# A nanobody against the helical face of CheX

A glutamate, the only acidic residue in the site, sat among methionines and small polar side chains on a largely helical face of the target, the putative chemotaxis protein CheX from Eubacteriales. All structures and binding outcomes described here were computed predictions, and none was measured in an assay.

Target sequence: MGKITKAIWQIIIRGGITMKAEYVNPFLQAFDNVAQQVINIKPEKGRLYVKEGSTKSGDVAITIGVTGDLSGSVVLNMSEDAAKFIASKMMFGMEVKELDDMAKSAISELGNMVAGNSASFFMNIGKNINITPPSLYTGKNMTIYAYKGKALCVPMNIGNETIEIDISVS

Starting nanobody (VHH) sequence: QVQLVESGGGLVQAGGSLRLSCAASGITNSSVMTAWYRQDPGKQRALVARIFSSGITSYDDSVKGRFTISRDNAKNTVHLQMNSLKPEDTAVYYCNALAFAGMQQYWGQGTQVTVSS

Co-folded model of the target and the binder:
Amino acid sequence: MGKITKAIWQIIIRGGITMKAEYVNPFLQAFDNVAQQVINIKPEKGRLYVKEGSTKSGDVAITIGVTGDLSGSVVLNMSEDAAKFIASKMMFGMEVKELDDMAKSAISELGNMVAGNSASFFMNIGKNINITPPSLYTGKNMTIYAYKGKALCVPMNIGNETIEIDISVS
Amino acid sequence: QVQLVESGGGLVQAGGSLRLSCAASGITNSSVMTAWYRQDPGKQRALVARIFSSGITSYDDSVKGRFTISRDNAKNTVHLQMNSLKPEDTAVYYCNALAFAGMQQYWGQGTQVTVSS
């Protein structure tokens, strides 16, 4: 994933997003890397789209603030079932019946890994960024106000589950 | 450069205890996920215990209630307290760290634990 695909480029232009396309790849590469190493699944991108203002959340959201050479936020958005699946993979395949404190900690660790690995990819393109500790939100019918303006939304399929990566940085 | 050095292994009678230590250099505990693995002759390394960067711990079912993973951020060490040891706990134990920045894994050289009947 060294380049934005033509489809992603077209969505950015049609959506009126002011974010540079090259600022998307580091987050996608980091997620891909983390998923493969920690969950042992190669994620597959779904159909990209644009959101404005806020995001309707699934049951679980991780917010990551970005500062430095770039400013904005990234949101990892998923269902409770997706969160349990991921937590189980991170904990030796242990069955996760409830999204308890242990499972929530595993999901927060996923956020930390994506954030840290993203910072490395940005450094490789000459950008120094700082990342906030991830904030974890759980609930039903949540609306997350994590960014202003528009975000590029990238569904990532992991087995039978999906994590959506919402990117709003400039 | 990153180095992990295990210590604390040895020979102990069944029912006894050992405390393994993993000293890290070149990385800090707050930017890694650390684990203990074991390896039996002719088998792949198996995950025994993990400590997340948050401090939350997870254990293989065979060691729950007997083993405790912990860390000391001031000394940059991770420990495995092994109580109520059984002969089947005999193995080489390895410290493992996953660094978030590069998603790179690091391994120590291993320390032998032998539990006699």
């Amino acid at each position: 994933m060294g380049k934005i695909t033509k489809a992603i480029w077209q969505i950015i232009i049609r959506g009126g997003i002011t974010m540079k396309a090259e600022y998307v790849n580091p987050f996608l590469q980091a997620f891909d890397n983390v998923a493969q190493q920690v969950i042992n699944i190669k994620p597959e991108k779904g159909r990209l789209y644009v959101k404005e203002g806020s995001t309707k959340s699934g049951d679980v959201a991780i917010t990551i603030g970005v500062t430095g050479d770039l400013s904005g936020s990234v949101v990892l958005n998923m269902s409770e079932d997706a969160a349990k699946f991921i937590a189980s993979k991170m904990m030796f395949g242990m069955e996760v019946k409830e999204l308890d404190d242990m499972a929530k900690s595993a999901i927060s660790e996923l956020g930390n890994m994506v954030a840290g690995n993203s910072a490395s990819f940005f450094m490789n393109i000459g950008k120094n960024i700082n990342i906030t500790p991830p904030s974890l939100y759980t609930g039903k019918n949540m609306t997350i106000y994590a960014y202003k303006g528009k975000a590029l939304c990238v569904p990532m399929n992991i087995g039978n589950e999906t994590i959506e990566i919402d990117i709003s940085v400039s | 450069q990153v180095q992990l050095v295990e210590s604390g292994g040895g020979l102990v009678q069944a029912g006894g205890s050992l405390r393994l230590s993993c000293a890290a250099s070149g990385i800090t505990n707050s930017s890694v996920m650390t684990a203990w693995y074991r390896q039996d002759p002719g088998k792949q390394r198996a995950l025994v215990a993990r400590i997340f960067s948050s401090g939350i711990t997870s254990y293989d079912d065979s060691v729950k209630g007997r083993f405790t993973i912990s860390r000391d951020n001031a000394k940059n060490t991770v420990h495995l307290q092994m109580n109520s040891l059984k002969p089947e706990d005999t193995a080489v134990y390895y410290c493992n760290a996953l660094a978030f920045a590069g998603m790179q894994q690091y391994w120590g050289q291993g320390t032998q634990v032998t539990v006699s009947s």

Residues were numbered sequentially along each chain rather than by an antibody scheme. In the starting model, the binder's CDR2 met the target glutamate, E109, and reached toward the target loop carrying M91 and F92. CDR3 lay across the target's helices from Q37 to S120. Each candidate carried mutations in the binder and was compared with the incumbent, the best design up to that point.

## CDR2 and CDR3 at the target's loop and helices

The first candidate carried S58W in CDR2, where the serine had rested against target M91 and F92. This mutation seemed to hurt predicted binding. The tryptophan kept M91 and reached target M94 and M102, but lost F92. Although methionines often pack well with aromatic rings, this ring may have been too bulky to settle beside the loop.

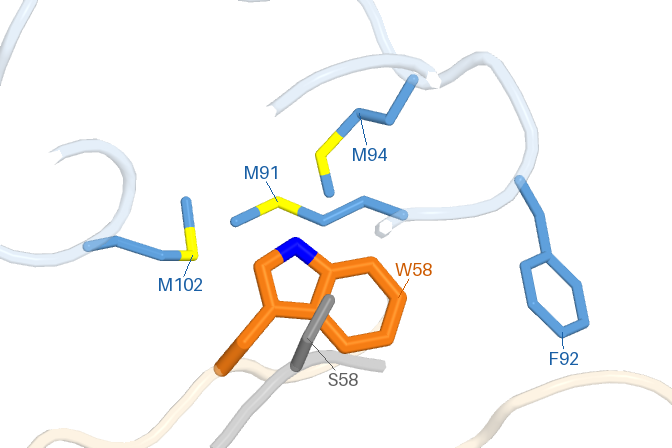
S58W beside target M91, F92, M94 and M102, with the old side chain in gray, the new one in orange and target residues in blue. In every panel, a dashed line is a polar contact in that particular model; the text follows the consensus of the predictions, so the two can differ.

F100I altered a CDR3 phenylalanine that packed against target E109, N112 and M113 and shared a backbone-to-backbone hydrogen bond with N117. The verdict was reduced predicted binding. Isoleucine retained only M113, and the hydrogen bond disappeared. A shorter, branched side chain probably could not cover the helix as the flat ring had.

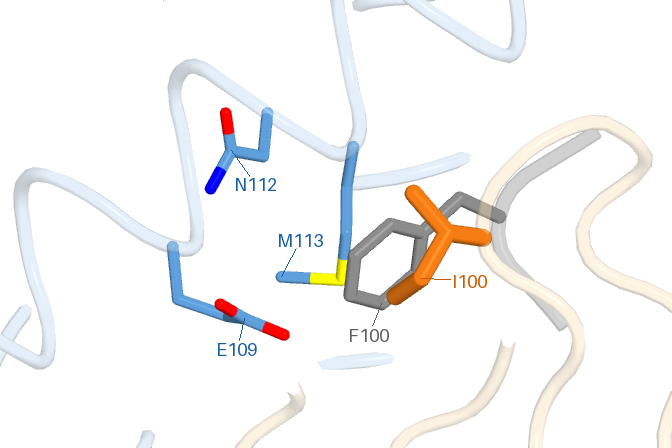
F100I with target E109, N112 and M113.

S53F replaced a CDR2 serine that hydrogen-bonded to target E109 through both its backbone and its side chain. It pushed computed binding downward, and the complex could not be modelled with confidence. Phenylalanine has no hydroxyl to offer a carboxylate, and its bulk may also have crowded the backbone interaction.

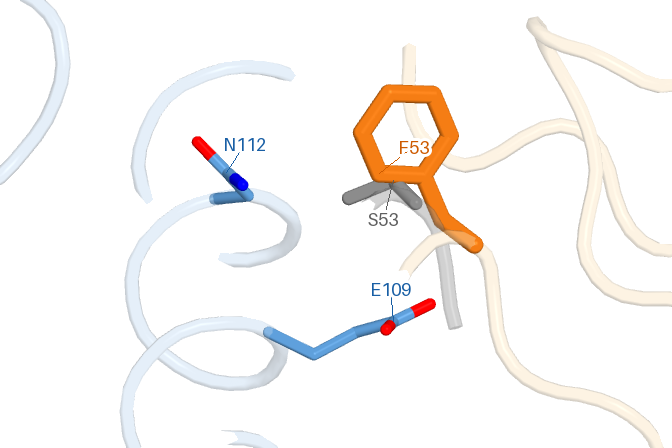
S53F near target E109 and N112.

L98W enlarged a CDR3 leucine that only grazed target Q37, V38 and M113. The variant was predicted to bind more weakly than the incumbent. No reliable pose emerged, so the cause was uncertain, but the leucine's light contacts may not have meant there was room for an indole.

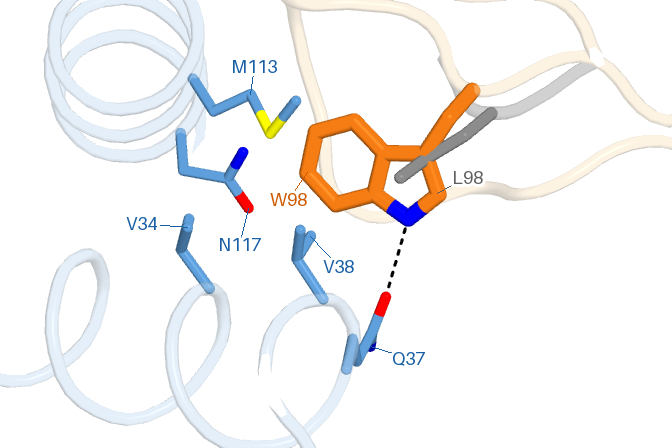
L98W near target V34, Q37, V38, M113 and N117.

S53K returned to the serine bonded to target E109. The mutation appeared to harm predicted binding, and its placement on the target was again uncertain. Lysine can in principle form a salt bridge with glutamate. Together with S53F, however, this result suggested that the position needed a short hydrogen-bond donor more than a complementary charge.

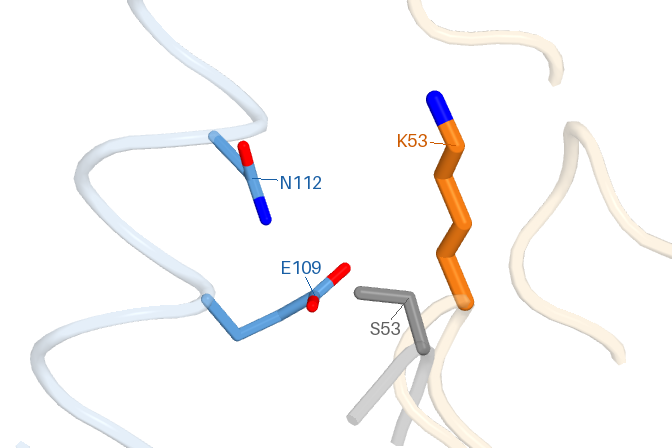
S53K near target E109 and N112.

F100L put leucine in place of the ring lying on target E109, N112 and M113, whose backbone bonded to N117. The prediction was for reduced binding. The model gave no dependable pose, but the outcome agreed with F100I in suggesting that hydrophobicity alone could not replace the ring.

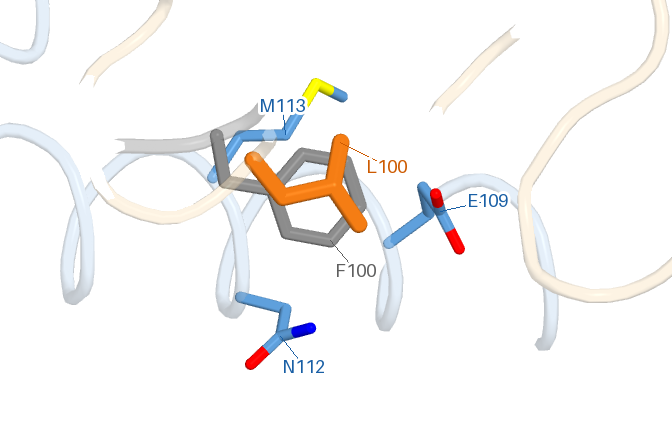
F100L with target E109, N112 and M113.

## The CDR periphery and the surface around target E109

The next candidate combined N29F in CDR1 with G102S in CDR3. The asparagine had made no steady contact with the target, and the glycine had only brushed target N117 and S120. Together, the mutations moved predicted binding upward, and both were carried forward in a new incumbent.

Binder F29 still had no consistent partner, and binder S102 only brushed N117. Elsewhere, binder F52 gained contact with target S105 and lost M91. These contacts did not explain the gain. A change in loop conformation was possible, but neither mutation could be credited separately.

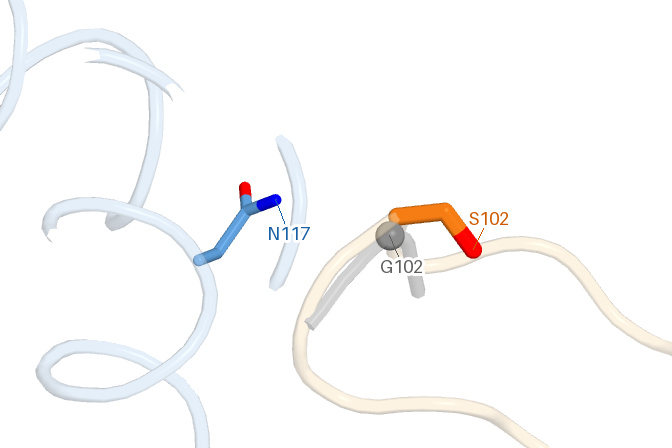
G102S beside target N117.

F52Y added a hydroxyl to the CDR2 ring that packed against target M90, S105, A106 and E109. Set against the incumbent, the variant was expected to bind more weakly. Tyrosine formed a hydrogen bond to the M90 backbone but kept only E109 among its packing partners. Binder L98 gained contact with target Q37, while binder S54 lost its hydrogen bond to target S105. Accommodating the hydroxyl probably displaced the ring, at a cost that the new bond did not repay.

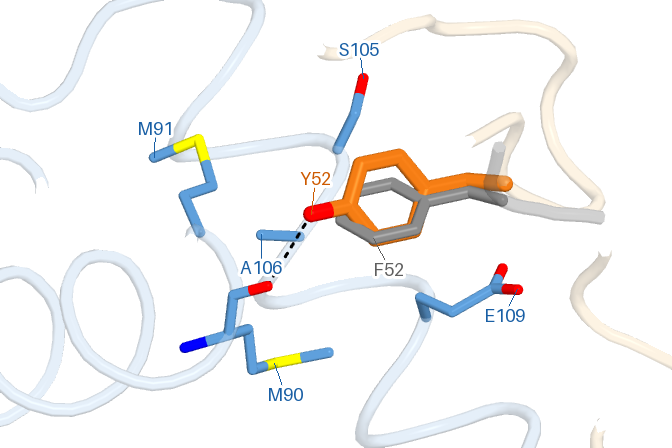
F52Y among target M90, M91, S105, A106 and E109.

S54L was paired with F100I. The CDR2 serine had hydrogen-bonded to target S105, and the phenylalanine had covered target E109, N112 and M113 while bonding to the N117 backbone. The pair seemed to impair predicted binding.

Binder L54 packed against E109 and N112 and made a backbone hydrogen bond to E109, whereas I100 again held only M113. Binder F52 shifted from target S105 and A106 to M113, binder S53 gained a hydrogen bond to N112, and binder M103 lost its backbone bond to target Q37. The interface appeared to have slid. Because F100I had already been unfavorable alone, the effect of S54L remained unresolved.

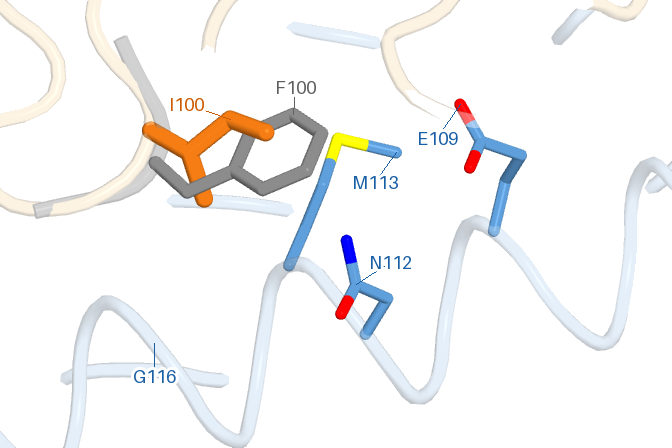
F100I, from the candidate also carrying S54L, with target E109, N112, M113 and G116.

F100L was then tested on the incumbent containing F29 and S102, where the ring still covered target E109, N112 and M113 and the backbone bond to N117 remained. The verdict was a large reduction in predicted binding. Leucine touched E109 and M113 but lost N112 and the bond to N117. As with isoleucine, this suggested that the aromatic ring both covered the helix and helped position the CDR3 backbone.

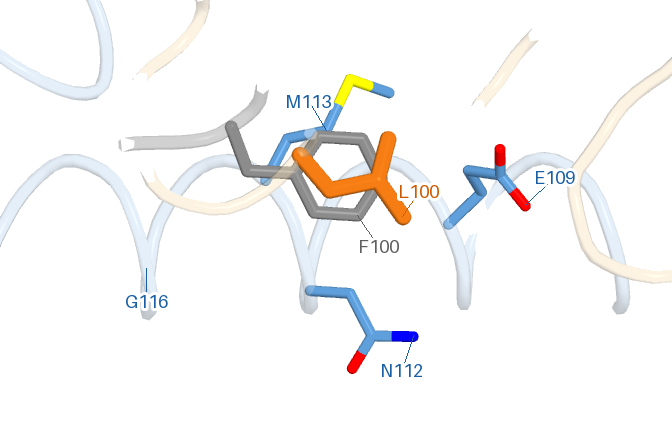
F100L with target E109, N112, M113 and G116.

T57A shortened a CDR2 threonine that had only marginal contact with target M102. It shifted computed binding upward, and this candidate became the incumbent. Alanine touched M102 just as lightly, so the contacts offered no explanation. Removing a branched side chain may have eased the local backbone geometry.

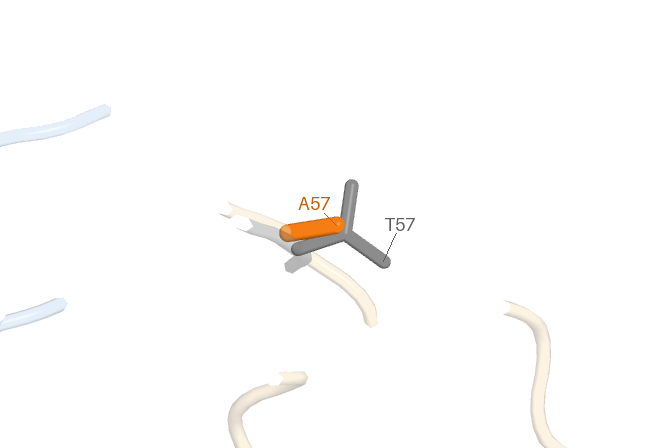
T57A, with no target residue close enough to be drawn.

## The target's Q37 and N117 region and the CDR2 contact patch

M103L changed a CDR3 methionine that packed against target N33, V34, Q37, M113 and N117 and made a backbone hydrogen bond to Q37. The variant was modelled as a weaker binder than the incumbent, although leucine preserved all of those contacts.

Elsewhere, binder M33, I56 and L98 gained contacts with target E109, D101 and Q37, respectively. Binder F52 lost target M90, however, and binder A101 lost its backbone bond to target S120. Flexible, unbranched methionine may have fitted this surface without forcing such adjustments.

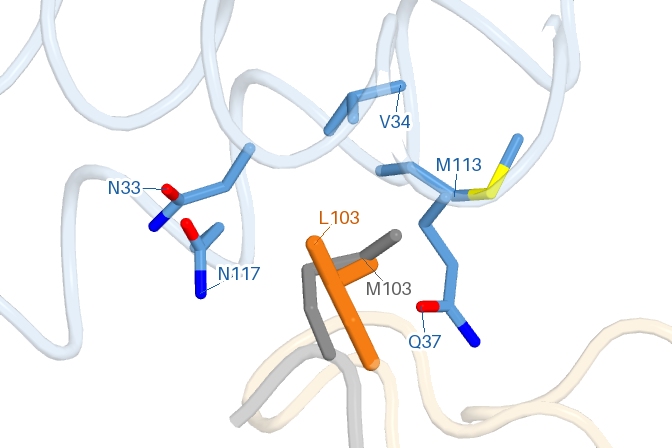
M103L among target N33, V34, Q37, M113 and N117.

F52S removed the CDR2 ring, which in this incumbent contacted target M90, M91, S105, A106 and E109. The mutation appeared to hurt predicted binding severely, and no trustworthy pose was obtained. Serine presumably left much of the patch uncovered. Taken with F52Y, the result pointed to a need for a large side chain without a polar tip.

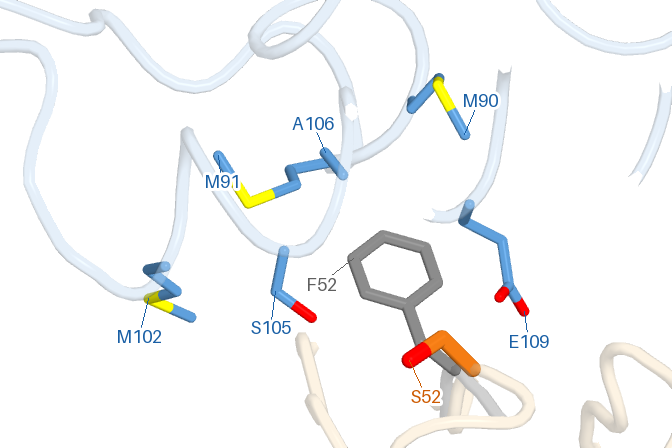
F52S, with the variant laid onto the earlier design's pose, among target M90, M91, M102, S105, A106 and E109.

Q105H changed a CDR3 glutamine that made only glancing contact with target Q37. The verdict was improved predicted binding, and the candidate replaced the incumbent. Histidine formed a hydrogen bond to Q37. Its more rigid ring may have presented a bonding group more consistently than the flexible glutamine had.

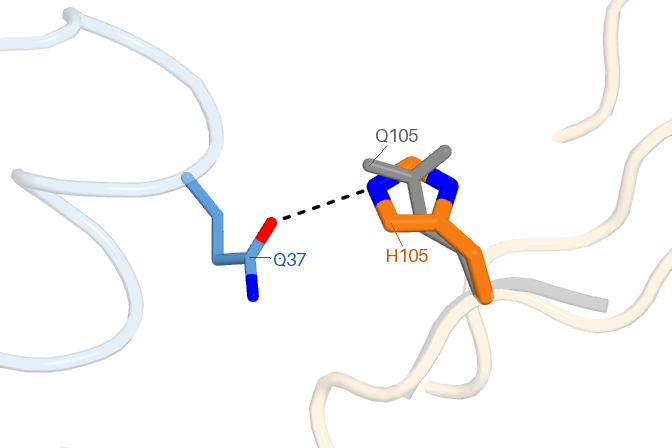
Q105H beside target Q37.

A101V enlarged a CDR3 alanine whose backbone hydrogen-bonded to target N117 and S120. It moved predicted binding in neither direction to any clear degree, and the incumbent was retained. Valine kept the bond to N117 but lost that to S120. The position probably contributed mainly through its backbone, with the S120 bond apparently dispensable in this variant.

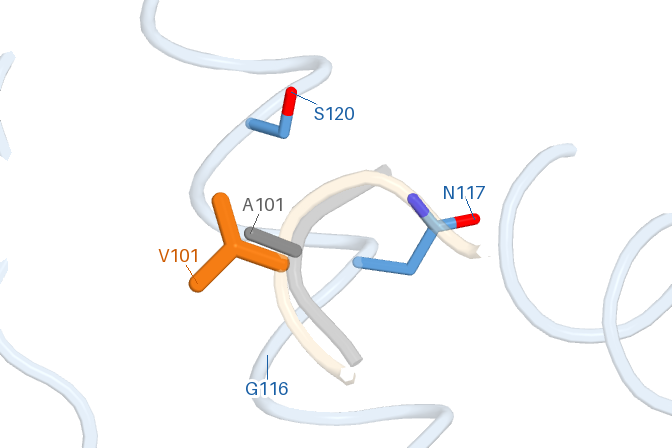
A101V near target G116, N117 and S120.

## The complete interface

The best design carried N29F, T57A, G102S and Q105H. It was predicted to bind far better than the starting nanobody, and its interface was modelled with confidence.

Final nanobody sequence: QVQLVESGGGLVQAGGSLRLSCAASGITFSSVMTAWYRQDPGKQRALVARIFSSGIASYDDSVKGRFTISRDNAKNTVHLQMNSLKPEDTAVYYCNALAFASMQHYWGQGTQVTVSS

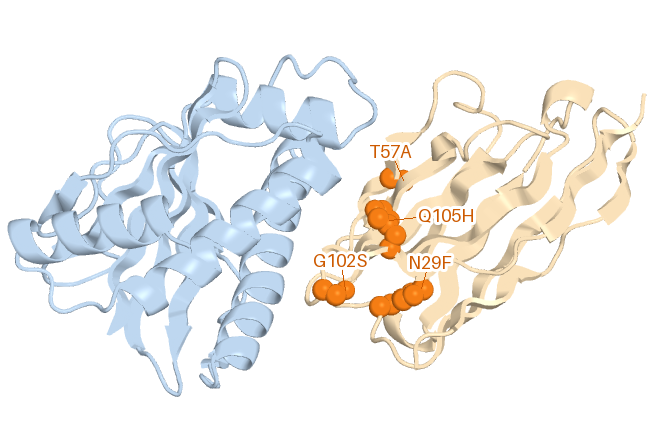
The whole final complex, with the target in pale blue, the binder in pale orange and side chains that differ from the start as orange spheres.

The predictions favored phenylalanine at binder positions 52 and 100, the first covering target M90, M91, S105, A106 and E109, and the second covering E109, N112 and M113. They favored a short donor, serine, at binder 53 to engage E109, and flexible methionine at binder 103 against target N33, V34, Q37, M113 and N117. Histidine at binder 105 added a hydrogen bond to Q37, while the CDR3 backbone held N117. Binder L47, R50, S58 and D60 surrounded target F92, although only S58 among them was varied.

At the periphery, the predictions favored alanine at binder 57 and the F29 and S102 pair, for reasons the contacts left open. They disfavored tryptophan at binder 58 or 98, long or bulky residues at 53, tyrosine or serine at 52, branched aliphatic residues at 100 and leucine at 103.